Side-chain preferences of an antibody Fv modelled against ICEBs1 excisionase

The starting design is an antibody Fv set against a largely helical surface of ICEBs1 excisionase, a protein from Bacillota. All structures and binding effects described here come from computation, and none has been measured in the laboratory.

Target sequence: MNAKTDDVFVRSAELQEMLGVKRTKAFLIIKQLNKELADKGYITIRGRVPRKYFYERLGIVGAKA

Starting design: VH: EVQLVESGGGLVKPGGSLKLSCAASGFTFSDYFMSWVRQTPEKRLEWVATISVSGSSTYYPDSVKGRFTISRDNAKNSLYLQMSSLRSEDTAMYYCAREEFDIPDFTLKFYWGQGTSVTVSS VL: EIVLTQSPALMAASPGEKVTITCSVSLSGSYGFLFWYQQKSETSPKPWIYGTSKRASGVPVRFSGSGSGTSYSLTISSMEAEDAATYYCQQKYGSQWTFGGGTKLEIK

In silico complex, binder last:
């Protein structure tokens, strides 16, 4: 598997493009999602959010296999 | 209340040019990505262009790339679409749209204008 | 490229009937947001369903959206005359917007 960590995580630049928001709002959204994950006991990385969680939280479901 | 009012549509011959405008009010225009979407006489909806908050990034489908240019003037709360090398298949109602991520509902929401009509005919 | 295929293209329903309109996405594993619009003649499309299942303000509770992966639907639990309209699905993938071809729903 040669995917970069970017494929696993959504960062500010991609989130800005996907949601049509400016950078400051993108970071607020990432911070909120990471707080939710941290409250559930997961380890988080500042400035990025797991792609799967981002999609689930927005009501988007990933591909089966 | 968000208001988006398009103008500048009309009748133009194939190969011609036309510039559309969209006047925005009721929100901080410079904070939002803006888009153009069109509806053909066959009622197909088609995305035409998107522009970032500063105007530094623009995005187009292949069908209009190289012929259409989206731009914005944040001081005038205005969005533009410069169309050139127009073809009959560019005939449509053109809508300006604002994209907003709504934090309380945690979802994307789109706001559409009233539309301006473009007819490309010989 | 992502293609949204709506089915059926045209249908009619009597008052009180359950209506289901489908939207298929050509690319499995898409992470785009799915949206529905209602359009009546001579007007612009109106946002109807956001994020696959969330009703826009003022949308009657008889409308619901569902789906995942490549298969999505819009359901009217009990058809009313005012529901006659054309319905479009839409997905946003990155900066790209893609629309379905529409489903024209008529009252019998």
């Amino acid at each position: 598997m040669n995917a970069k960590t970017d494929d696993v995580f959504v960062r500010s630049a991609e989130l800005q493009e996907m949601l049509g928001v400016k950078r400051t709002k993108a970071f607020l959204i990432i911070k909120q999602l990471n707080k939710e994950l941290a409250d559930k006991g997961y380890i988080t990385i500042r400035g990025r959010v797991p792609r799967k969680y981002f999609y689930e939280r927005l009501g988007i479901v990933g591909a089966k296999a | 209340e968000v208001q988006l009012v398009e103008s500048g549509g009309g009748l133009v011959k194939p190969g011609g040019s036309l510039k559309l405008s969209c006047a925005a009010s009721g929100f901080t225009f410079s904070d939002y990505f803006m888009s153009w979407v069109r509806q053909t006489p066959e009622k197909r909806l088609e995305w035409v262009a998107t522009i970032s908050v500063s105007g530094s990034s623009t995005y187009y489908p292949d069908s209009v790339k190289g012929r259409f240019t989206i731009s914005r003037d944040n001081a005038k709360n205005s969005l533009y679409l410069q169309m050139s090398s127009l073809r009959s298949e560019d005939t449509a109602m053109y809508y300006c749209a604002r994209e907003e991520f709504d934090i309380p509902d945690f979802t994307l929401k789109f706001y559409w204008g009233q539309g301006t009509s473009v007819t490309v005919s010989s | 490229e992502i293609v949204l295929t709506q089915s059926p293209a045209l249908m009619a329903a009597s008052p009180g009937e359950k209506v289901t309109i489908t939207c298929s996405v050509s690319l499995s594993g898409s992470y785009g947001f799915l949206f529905w619009y209602q359009q009546k003649s001579e007007t612009s499309p109106k946002p109807w369903i956001y994020g696959t299942s969330k009703r826009a303000s003022g949308v009657p509770v008889r409308f619901s959206g569902s789906g995942s992966g490549t298969s999505y639907s819009l359901t009217i639990s009990s058809m009313e005359a005012e529901d006659a309209a054309t319905y479009y699905c839409q997905q946003k993938y990155g900066s790209q917007w893609t629309f379905g071809g529409g489903t024209k729903l008529e009252i019998k």

Numbering is sequential along each chain. Antibody residues are marked VH or VL, and all others belong to the target. In CDR-H3, VH F101, I103, F106 and L108 cover a mostly hydrophobic patch that includes target L19, I29, L33 and L58. VH F33 and Y59 rest on target E17, while VH D31 forms a salt bridge with K22. VL Y31 and F33 lie near the target's C-terminus, and VL K92 and S95 hydrogen bond to the E17 region. Each mutant is compared with its parent, the best design up to that point.

VH Y59->F ranks about level with the parent and is not kept. The CDR-H2 tyrosine packs against target E17, and phenylalanine retains its ring without the hydroxyl. The mutant's binding pose is uncertain, so whether the contact survives is unknown.

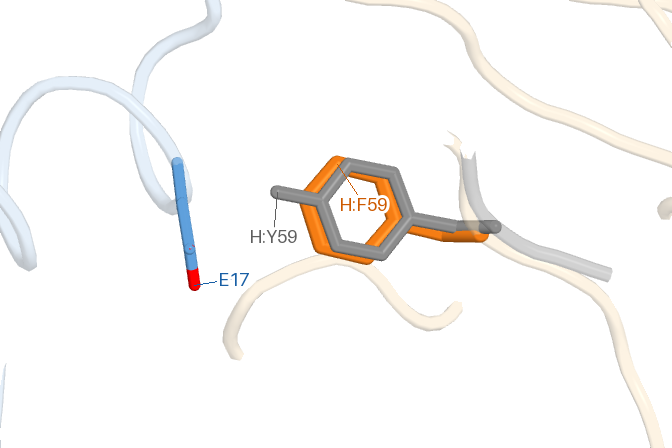
VH Y59->F near target E17, with the old side chain in gray, the new one in orange and target residues in blue. These views use one predicted model apiece and draw its polar contacts as dashes; only those that persist from model to model count as bonds in the text.

VH F106->T underperforms in silico and is dropped. The phenylalanine spans target I29, L33, R57 and L58. No reliable pose emerges for the mutant, but a small polar side chain is probably a poor cover for this broad, mostly nonpolar surface.

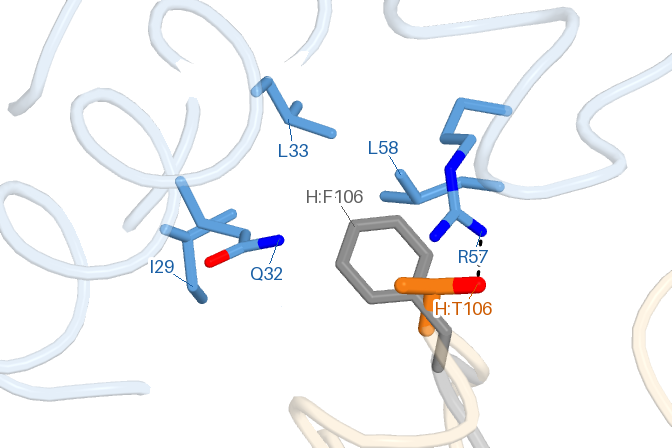
VH F106->T with target I29, Q32, L33, R57 and L58.

VH L108->P is predicted to destabilize the complex, and leucine stays. In the parent it packs against target L19. Proline has less reach and restricts the backbone, which could distort CDR-H3, although the mutant's placement is too uncertain to confirm this.

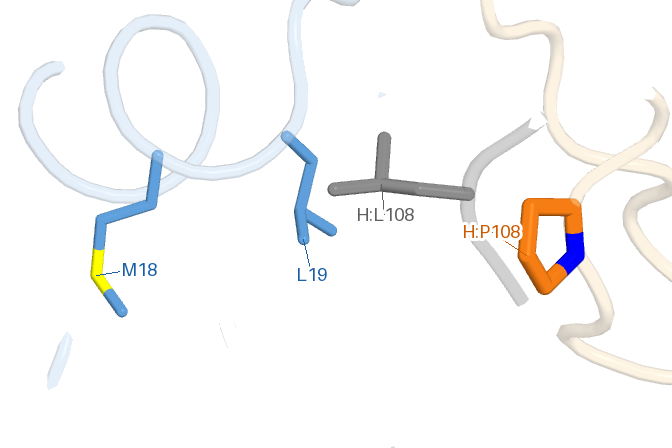
VH L108->P beside target M18 and L19.

VH F33->I ranks lower and is set aside. The CDR-H1 ring lies against target E17 and G20, where the lack of a glycine side chain leaves the backbone accessible. A flat ring may fit there better than branched isoleucine, though this mutant also lacks a dependable pose.

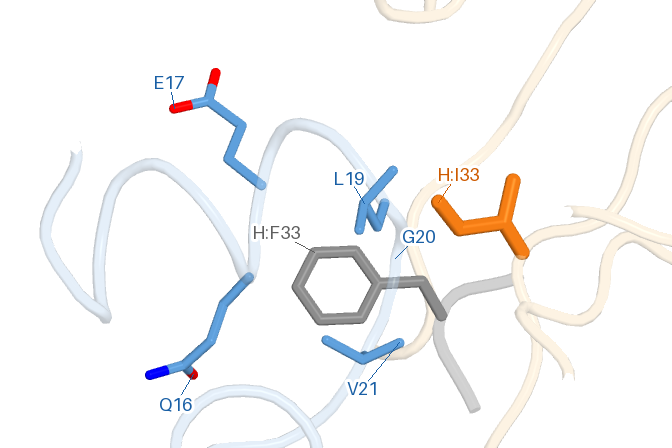
VH F33->I with target Q16, E17, L19, G20 and V21.

VH F33->Y/VL T52->I outperforms the parent in silico and replaces it. VH Y33 keeps the ring contacts with target E17 and G20 and extends to V21. In CDR-L2, VL I52 only grazes target G59, as the threonine does, and elsewhere VL Y31 gains a contact with G62. The tyrosine's added reach is a plausible cause, but this comparison cannot separate the two mutations.

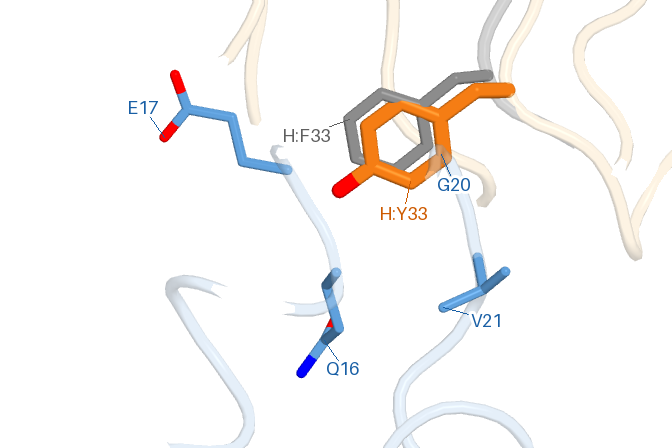
VH F33->Y with target Q16, E17, G20 and V21.

VH F106->M ranks below the new parent and is discarded. Methionine holds target L33 and R57 and picks up Q32, but lets go of I29 and L58. VL K92 and S95 also lose their hydrogen bonds to E17. New contacts with L28 and V61 apparently do not compensate, which suggests that a flexible hydrophobic chain is no substitute for the ring.

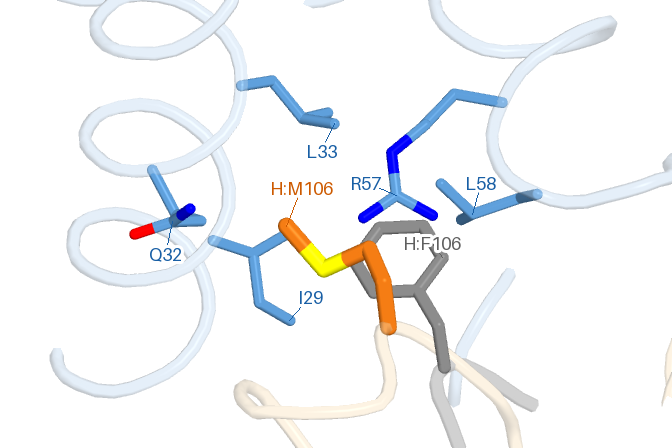
VH F106->M among target I29, Q32, L33, R57 and L58.

VL K92->R is predicted to destabilize the complex and is not adopted. Like lysine, arginine at this CDR-L3 position hydrogen bonds to the backbone of target E17 and M18. However, VL S95 loses its packing and backbone hydrogen bond with E17, and VL Y31 trades G62 for M18 and I60. The bulkier guanidinium group may disturb its neighbors even though the charge is conserved.

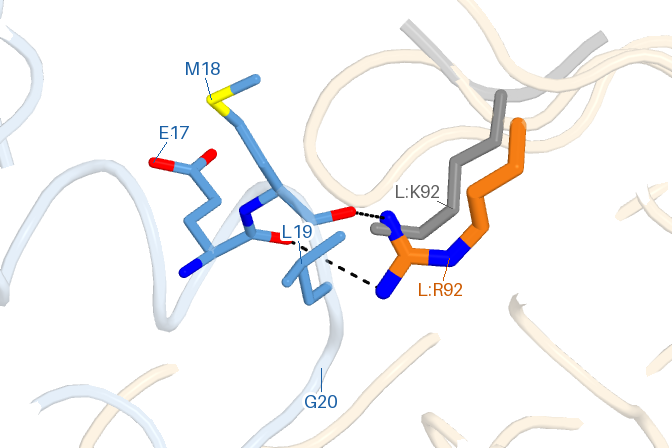
VL K92->R with target E17, M18, L19 and G20.

VL G94->Y is predicted to stabilize the complex and becomes the parent. Glycine in this part of CDR-L3 makes only marginal contact with target E17 and M18. Tyrosine packs against K4, E14, E17 and M18 and hydrogen bonds to E14. A ring with a polar tip appears well matched to this mix of charged and nonpolar residues, outweighing the loss of the hydrogen bond from VL K92 to the M18 backbone.

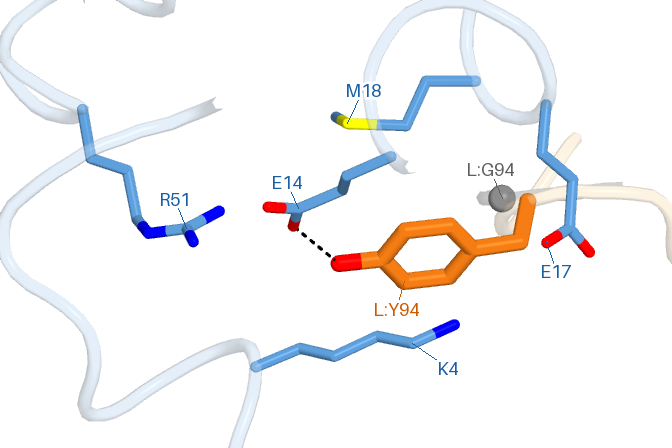
VL G94->Y with target K4, E14, E17, M18 and R51.

VH F106->Y leaves the ranking essentially unchanged, so phenylalanine remains. Tyrosine keeps target L33, R57 and L58, exchanges I29 for Q32 and E36, and hydrogen bonds to E36. VL also gains contacts with target V61. The ring seems to be the important feature, since the new polar contact brings no clear predicted benefit.

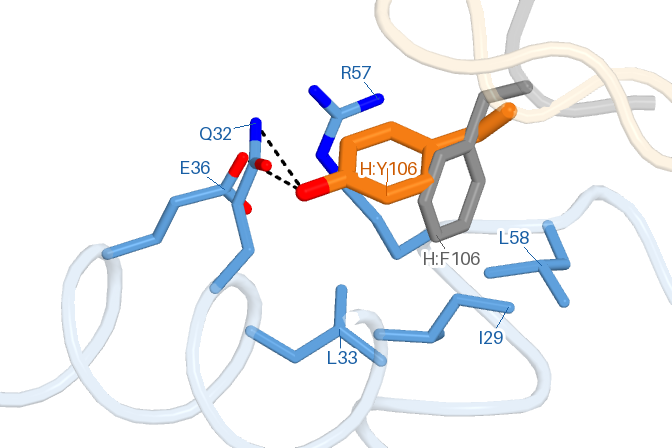
VH F106->Y with target I29, Q32, L33, E36, R57 and L58.

VL F33->I ranks higher and is carried forward. The CDR-L1 phenylalanine touches target M18, L19, L58 and I60, whereas isoleucine touches only I60. VH F101 gains V21, and VL K92 loses its hydrogen bond to the E17 backbone. The contacts do not readily explain the improvement, though the smaller side chain might relieve crowding beside CDR-H3.

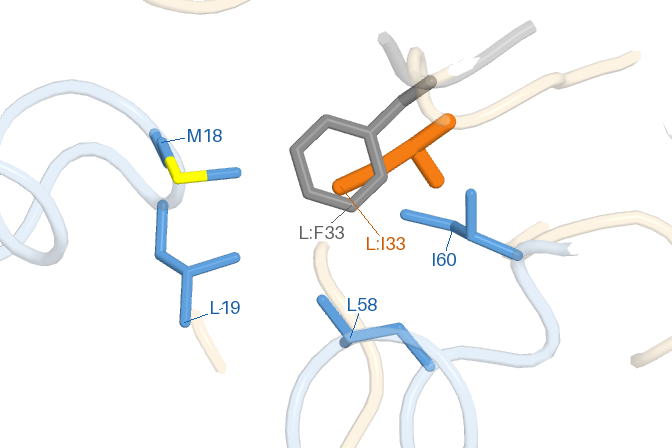
VL F33->I with target M18, L19, L58 and I60.

VL I52->T, a reversion to the starting residue, performs much like the parent in silico, and isoleucine is retained. Isoleucine now packs against target G59, which threonine scarcely reaches. That contact seems to matter little, pointing to VH Y33 as the likelier source of the earlier joint gain, although the background has since changed.

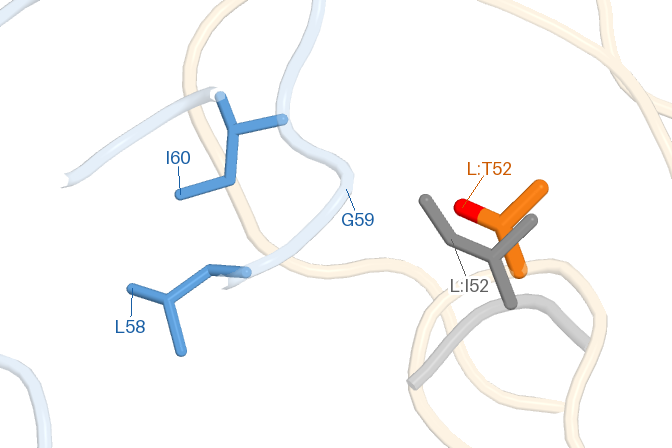
VL I52->T beside target L58, G59 and I60.

VH F101->V/VL S30->F underperforms in silico and is not kept. Valine preserves packing with target L19, V21 and I29 and the backbone hydrogen bond to K25, but falls short of L58. In CDR-L1, VL S30 packs against target G62 and A63 and hydrogen bonds to the A63 backbone, while its replacement touches M1 instead. VL Y31 loses I60, and CDR-H3 adds contacts with Q32 and R57. Either mutation could account for the decline.

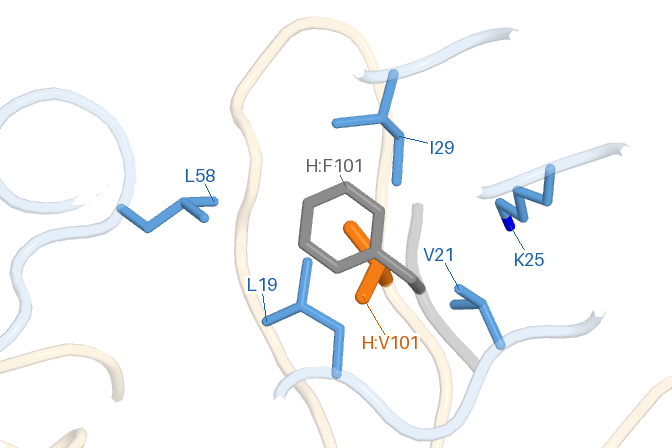
VH F101->V with target L19, V21, K25, I29 and L58.

VH F106->I/VL K92->Y ranks far below the parent and is dropped. Isoleucine keeps target L33, R57 and L58 but swaps I29 for Q32. VL K92 is only lightly engaged in this parent, and tyrosine likewise just brushes target M18, L19 and G20. Despite new contacts with L28 and A63, CDR-H1 loses packing, VH D31 with K22 and VH Y33 with E17 and V21. These distant losses suggest a shift in how the Fv sits, which cannot be assigned to either mutation alone.

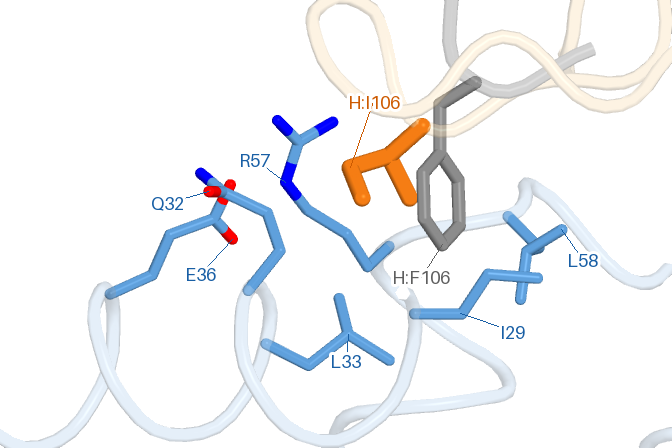
VH F106->I with target I29, Q32, L33, E36, R57 and L58.

VH F101->I is predicted to destabilize the complex, and the parent stands. Isoleucine packs against target L19, K25 and I29, but loses V21, L58 and the backbone hydrogen bond to K25. Both isoleucine and valine miss L58, so the phenylalanine's reach across the patch is probably what suits it to this position.

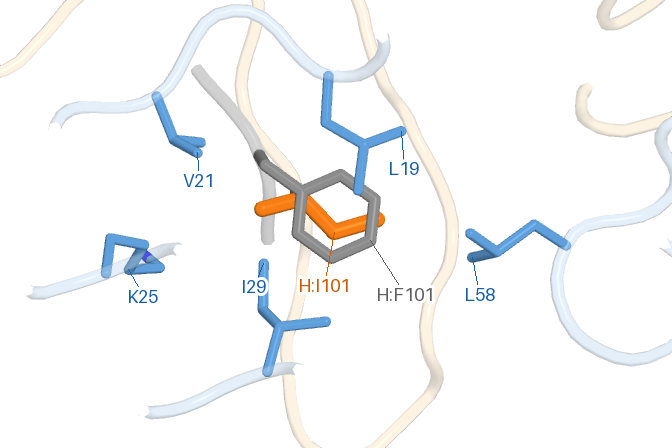
VH F101->I with target L19, V21, K25, I29 and L58.

VH L108->M has no clear effect on the ranking and is not taken up. Methionine packs against target L19 as leucine does, and VL K92 regains its hydrogen bond to the E17 backbone. The position appears to accept another hydrophobic side chain of similar size, in contrast to proline.

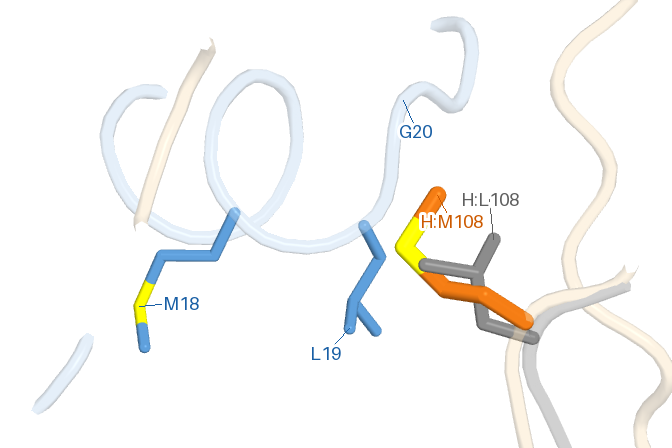
VH L108->M with target M18, L19 and G20.

The best design overall carries VH F33->Y together with VL F33->I/T52->I/G94->Y. It ranks far higher than the starting design, and its interface is predicted with confidence.

Final design: VH: EVQLVESGGGLVKPGGSLKLSCAASGFTFSDYYMSWVRQTPEKRLEWVATISVSGSSTYYPDSVKGRFTISRDNAKNSLYLQMSSLRSEDTAMYYCAREEFDIPDFTLKFYWGQGTSVTVSS VL: EIVLTQSPALMAASPGEKVTITCSVSLSGSYGILFWYQQKSETSPKPWIYGISKRASGVPVRFSGSGSGTSYSLTISSMEAEDAATYYCQQKYYSQWTFGGGTKLEIK

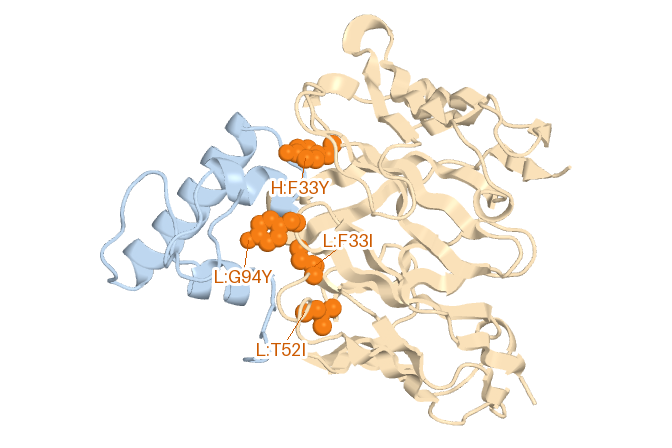
The whole final complex, with the target in pale blue, the Fv in pale orange and side chains that differ from the start as orange spheres.

Against this target, the predictions favor aromatic rings over the hydrophobic patch: phenylalanine at VH 101 to bridge target L19, V21, I29 and L58, and phenylalanine or tyrosine at VH 106 to cover L33, R57 and L58. Leucine or methionine serves at VH 108, against L19. Around target E17 they favor tyrosines, at VH 33 toward G20 and V21 and at VL 94, where a hydrogen bond to E14 accompanies the packing. At VL 33, beside target I60, isoleucine is preferred to phenylalanine despite touching less of the target, while VL 52 and VH 59 are indifferent to the changes tried. The final model also retains polar contacts from VH D31 to K22, VL S95 to E17 and VL S30 to A63, though their individual contributions are untested. The predictions argue against nonaromatic residues at VH 33, 101 and 106, proline at VH 108, and bulkier replacements for lysine at VL 92.